Engineer: A phenylalanine near the end of the target chain stands out at this site, among leucines and acidic residues. The target is YceD, the large ribosomal RNA subunit accumulation protein from Saccharospirillaceae.

Its sequence is: MSNFELPDRVNPYQLADKLTLLEGVISAKRLKRLDETTAGIDESAQVSLRFDRDESGRRLIFGHVTAIVNLQCQRCLQVYGSKLDGDFTLTLVYNDEMAKALPAHLDALLLLPDALLDVADIVEEELLLSLPMHAMHPDSECRIETQFGTDESKGSPEKAPNPFDVLKVLK

The starting minibinder, 70 residues long, is: DAAAYVAAYAYKYFRRRLRQLRAAGGANPGARRRYRELRRLLRMLLRILRFFFYRLRDEENRRRRRLARQ

Backbone model:
Amino acid sequence: MSNFELPDRVNPYQLADKLTLLEGVISAKRLKRLDETTAGIDESAQVSLRFDRDESGRRLIFGHVTAIVNLQCQRCLQVYGSKLDGDFTLTLVYNDEMAKALPAHLDALLLLPDALLDVADIVEEELLLSLPMHAMHPDSECRIETQFGTDESKGSPEKAPNPFDVLKVLK
Amino acid sequence: DAAAYVAAYAYKYFRRRLRQLRAAGGANPGARRRYRELRRLLRMLLRILRFFFYRLRDEENRRRRRLARQ
Repeated sequence: MSNFELPDRVNPYQLADKLTLLEGVISAKRLKRLDETTAGIDESAQVSLRFDRDESGRRLIFGHVTAIVNLQCQRCLQVYGSKLDGDFTLTLVYNDEMAKALPAHLDALLLLPDALLDVADIVEEELLLSLPMHAMHPDSECRIETQFGTDESKGSPEKAPNPFDVLKVLK
Repeated sequence: DAAAYVAAYAYKYFRRRLRQLRAAGGANPGARRRYRELRRLLRMLLRILRFFFYRLRDEENRRRRRLARQ
């Protein structure tokens, strides 16, 4: 993967018409929601975006993203590095009728033809989807007896998962 | 705002379901279809949450500017 920082915004319709491959990085500072939803990100995400057309002439974005994020282990509460790896395909549509006409296996990205795509937004969305629900070390690296022997330490189920944890990172 | 709270709760709940479906391997067509549908829903929820995230940040920036004018 190259160290080239990907542009902030691109016209994905033009890139798909030119069959363009963008490879590079998204610096951690551009991934604010991911940074605030985890125990932090210290390294750039590695990104590959291929803008293409299929046999039907639909314009597609094929993405592959990897990143290392810091997560708090839910078993021992220590912070550890976790590798995220995600693949996605988005189909460019510019109105609701096109979105409704897509086959069910295709994922739409609604964007007017002259509008610009924020590259970090689609990368960050995929990385957020790739986060583990329960962050834990492999068992060989994680030792905590209290979580094994005390069920009442997990006795706040009405507020866990608390959606406001996501909103707290908006500050 | 209540809509942002509900969306964040729904996102966390459905992300758990997504991981369960992915971990099951998606061996049959029904499970693969359900996985894709859930991914679409989660992506839409993330876009809604992003909207609220930026709106709240903009409101806080305006508030700080107003206080700095004292």

Analyst: All structures and binding effects here are computed rather than measured, and may be mistaken.

Engineer: How does the binder substitution R15->F, in helix 1, affect the favourability of binding?

Analyst: Predicted favourability goes down, so the start remains our working design. An aromatic ring replaces a positive charge, but neither version docks convincingly, so contacts offer no explanation.

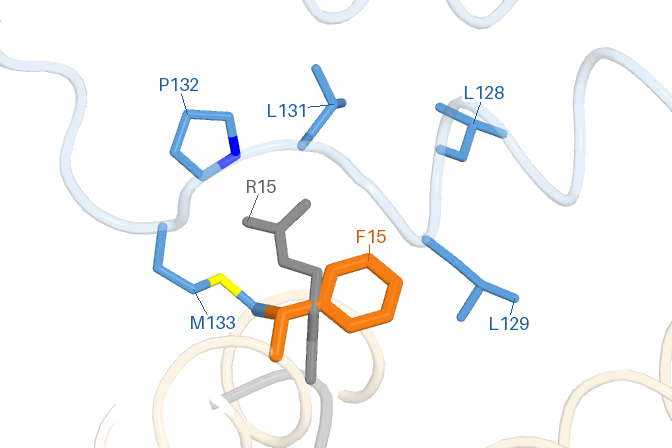
R15->F near target L129 and M133, with the old side chain gray, the new one orange and target residues blue. These views use one predicted model apiece and draw its polar contacts as dashes; the discussion ignores those that don't recur across predictions.

Engineer: True or false: D1->N/A8->R/K12->A, in the opening loop and helix 1, leaves binding about equal?

Analyst: False; predicted binding is worse, and the step is dropped. There is still no dependable pose to interpret.

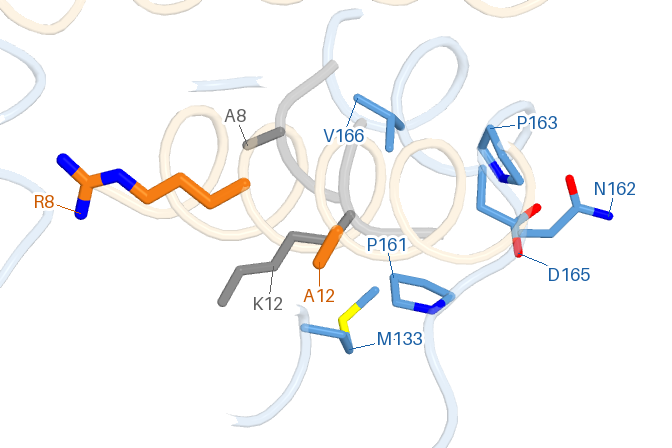
A8->R/K12->A near target M133, N162 and P163.

Engineer: Would you expect R40->K, in helix 2, to destabilise the complex?

Analyst: No, it is predicted to be greatly stabilised, and this becomes the working design. A definite pose appears, with binder K40 hydrogen-bonding to the target's A104 backbone and resting against its D107. Charge is unchanged, so lysine's smaller tip may simply fit better.

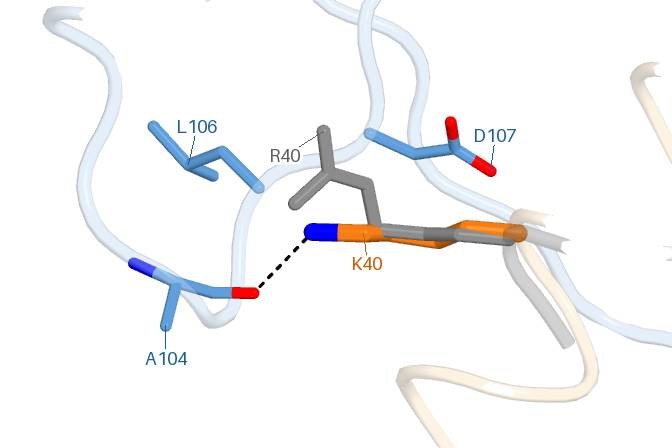
R40->K beside target A104, L106 and D107.

Engineer: Does A4->L, in helix 1, undermine what the working design does well?

Analyst: Yes, predicted binding falls sharply, so alanine stays. It has no lasting target contact, yet with leucine the pose becomes uncertain. Perhaps there is too little room.

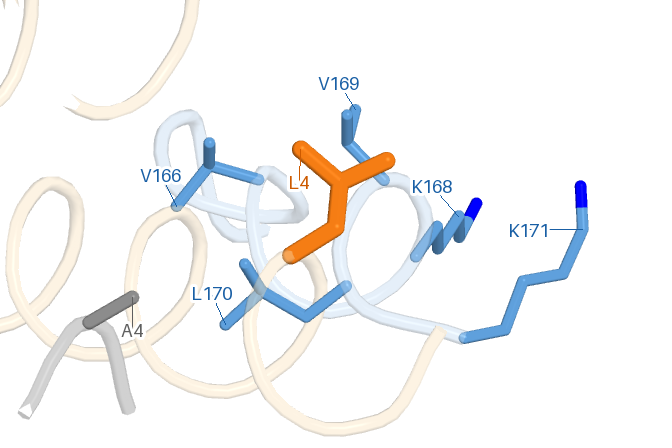
A4->L overlaid on the earlier pose, near target V169 and L170.

Engineer: What does R19->E/R43->H, one in each helix, do to the favourability of binding?

Analyst: It drops steeply in the prediction, and both arginines stay. Binder R19 lies against target M133, while binder R43 touches target L90 and L129 and forms salt bridges with its D107, E125 and E126. The variant has no reliable pose. Removing positive charge near that acidic patch plausibly hurts, though neither substitution is isolated.

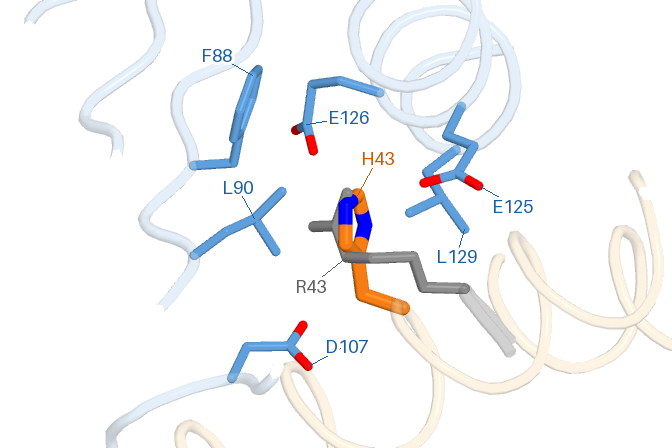
R43->H overlaid on the earlier pose, near target D107, E125 and E126.

Engineer: Suppose I claim that L49->Q, in helix 2, leaves binding much the same.

Analyst: False; predicted binding is far better, and we carry it forward. Leucine only grazes target R33. Glutamine hydrogen-bonds to the target's R33 and P163 backbone, and nestles against its P163, F164 and L167. The amide probably satisfies polar groups that leucine cannot. The pose also shifts, bringing binder Y5, A7 and A8 against the target's C-terminal stretch.

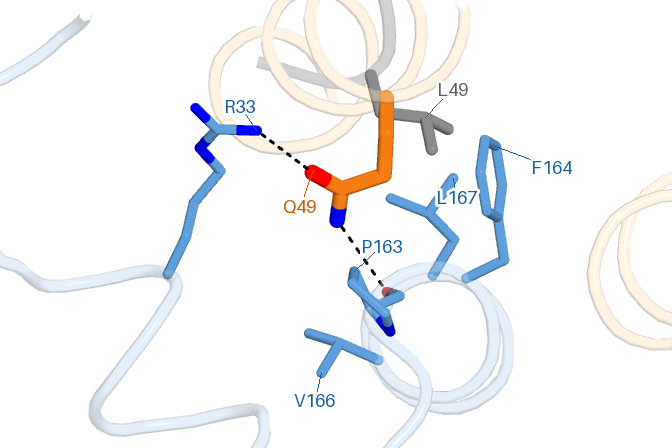
L49->Q among target R33, P163, F164 and L167.

Engineer: Would Q49's complex be destabilised by R17->Q/L18->Y/R39->K, spanning both binder helices?

Analyst: No, it is predicted to be more stable, and all three are kept. Binder position 17 makes no lasting contact either way, but Y18 reaches target L129, which leucine does not. Binder K39 preserves the salt bridge to target E126, adding contact with target L129 and a hydrogen bond to its D87 backbone. Covering that leucine may help, but the credit cannot be divided.

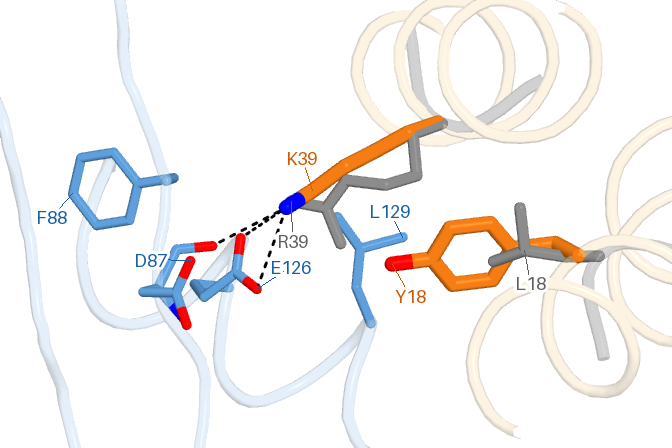
L18->Y/R39->K near target D87, E126 and L129.

Engineer: Does K40->L undermine the working design?

Analyst: Yes, modelled binding is far worse, so lysine stays. Leucine loses the hydrogen bond to the target's A104 backbone and merely brushes its D107 and A108. Since arginine also fares poorly here, both shape and polarity seem to matter.

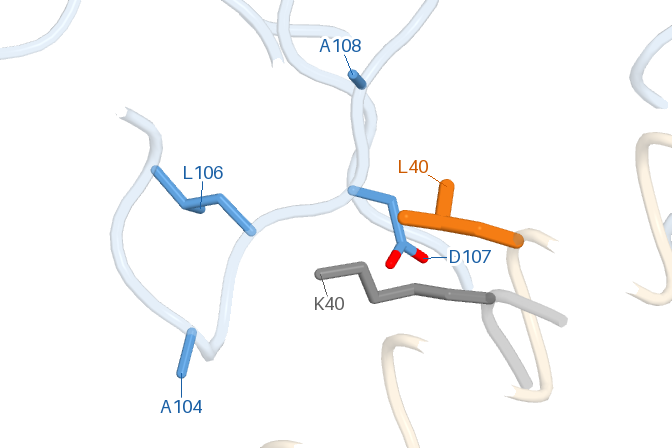
K40->L beside target A104, D107 and A108.

Engineer: How does binding respond to K40->E/L45->E/R50->K, all in helix 2?

Analyst: It is predicted to become far less favourable, and the step is discarded. In the working design, K40 sits by target D107, L45 against target F164, and R50 pairs with target D121. The variant finds no clear pose. Acids beside an aspartate and an aromatic ring are plausible culprits, though the effects are entangled.

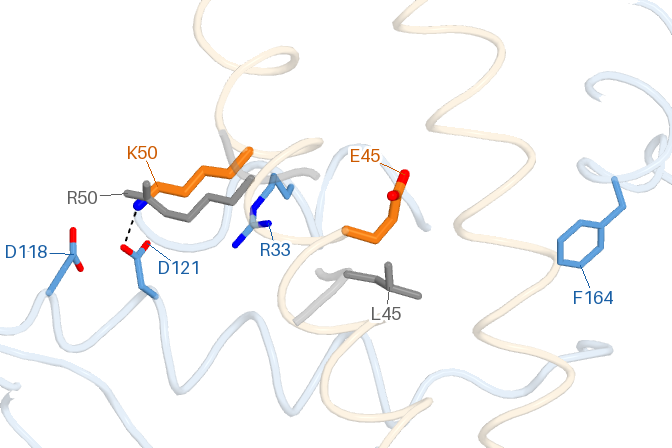
L45->E/R50->K near target R33, D121 and F164.

Engineer: True or false: the R15->F/L56->E variant and the working design bind about equally?

Analyst: False; the variant is predicted to bind better and takes over. Binder F15 gives up arginine's hydrogen bond to the target's P161 backbone, keeps target M133 and adds target L129, both suited to a nonpolar ring. In helix 2, binder E56 retains contact with target L167 and adds hydrogen bonds to the target's K168 and V169 backbone. R15->F alone fares worse in the starting design, so either its context matters or E56 compensates.

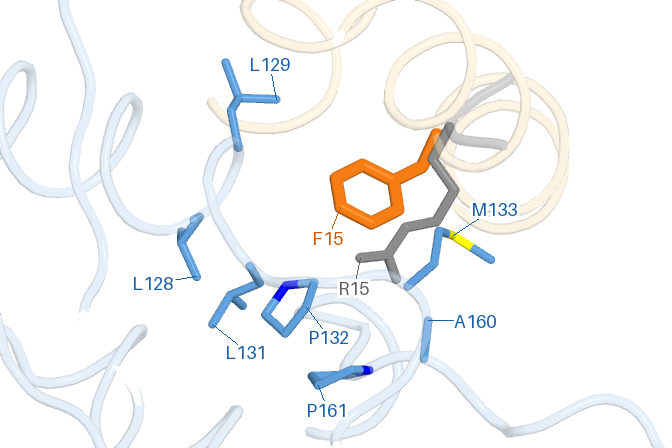
R15->F near target L129, M133 and P161.

Engineer: Would you expect R19->H/Q49->M to destabilise the complex?

Analyst: Yes, computed stability falls, and neither is kept. Binder R19 hydrogen-bonds to the backbone of target L129 and L131, whereas histidine bonds at target M133 instead. Methionine loses glutamine's hydrogen bonds and only skims target R33. That echoes leucine at binder position 49, suggesting the amide matters, though histidine may contribute.

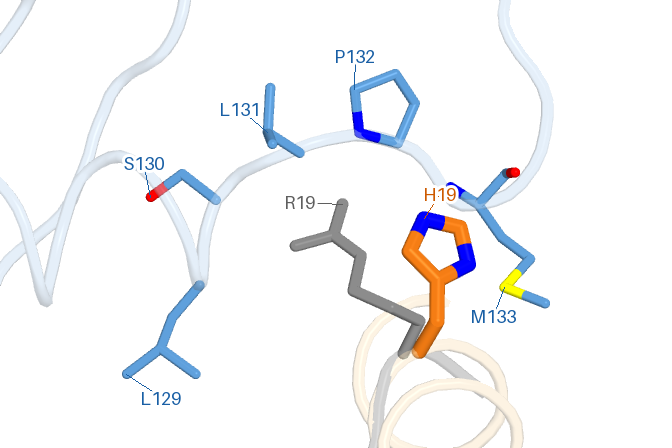
R19->H beside target L129, L131 and M133.

Engineer: Does A4->G undercut the working design?

Analyst: Yes, predicted binding weakens, so alanine remains. It lightly touches target F164, V169 and L170, while glycine holds no contact. The pose shifts, and binder A7 and A8 leave target F164. Glycine's flexibility may loosen the start of the helix.

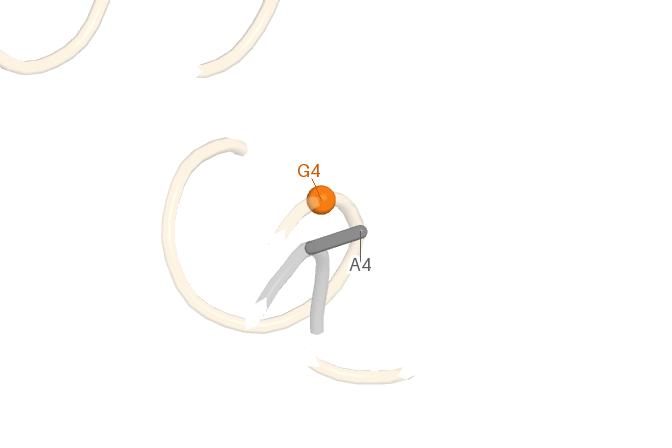
A4->G, with the old binder overlaid on the new pose and no target residue close enough to draw.

Engineer: How is the favourability of binding affected by L42->N, in helix 2?

Analyst: It is predicted to fall a long way, so leucine stays. Leucine sits against target L129, which asparagine scarcely reaches. A polar amide probably makes a poor partner for that greasy side chain.

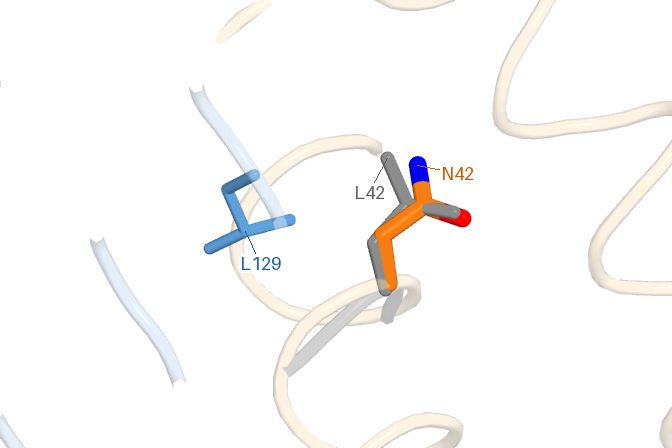
L42->N beside target L129.

Engineer: My claim is that A4->P leaves binding about equal. True or false?

Analyst: True, as predicted, and the working design is unchanged. Proline settles against target V169 and L170, which alanine only brushes, without a clear benefit. Proline is often tolerated in a helix's first turn.

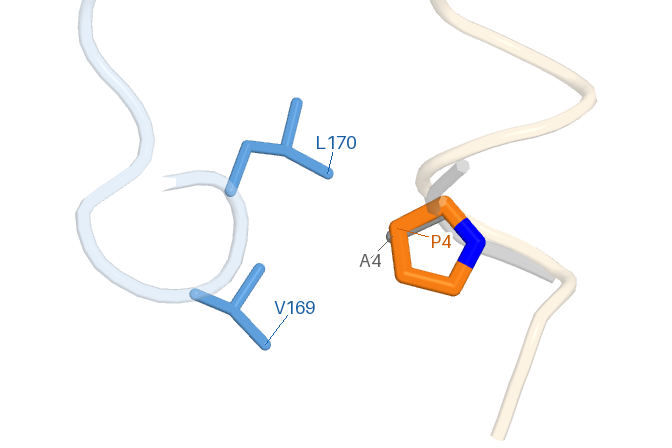
A4->P beside target V169 and L170.

Engineer: Would R36->Q, in helix 2, destabilise the complex?

Analyst: No, expected stability is about the same, and arginine stays. Either side chain leans on target H105, so the charge appears dispensable.

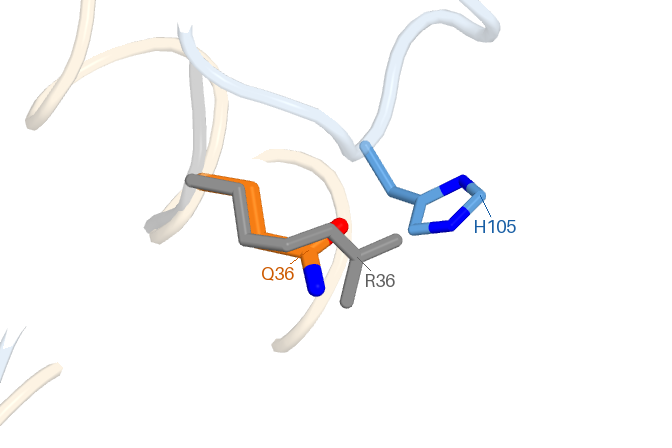
R36->Q beside target H105.

Engineer: Which design comes out best overall?

Analyst: The one carrying R15->F/R17->Q/L18->Y/R39->K/R40->K/L49->Q/L56->E, predicted to bind far better than the start.

Its sequence is: DAAAYVAAYAYKYFFRQYRQLRAAGGANPGARRRYRELKKLLRMLLRIQRFFFYRERDEENRRRRRLARQ

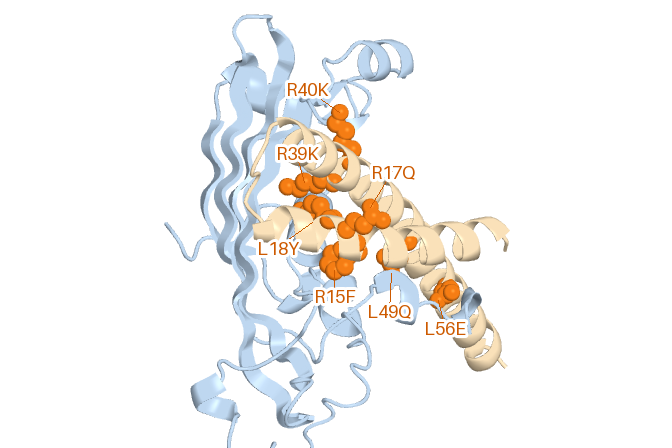
The whole final complex, with the target pale blue, the binder pale orange and side chains that differ from the start as orange spheres.

Engineer: What does this target want from a binder?

Analyst: The predictions most clearly favour lysine at binder position 40, by the target's A104 backbone, glutamine at 49, bridging target R33 and P163, and leucine at 42, against target L129.

With less direct support, they favour positive binder residues at 39, 43 and 50 facing the target's acidic patch, aromatics at 15 and 18 around target L129, and a nonpolar residue at 45 against target F164. Binder R19 and E56 supply hydrogen bonds to the target's backbone.

Binder position 4 suits compact alanine or proline over leucine or glycine, and 36 accepts arginine or glutamine. The predictions argue against stripping positive charge near the acidic patch, putting greasy side chains at 40 or 49, and making the binder's leucines at 42 or 45 polar.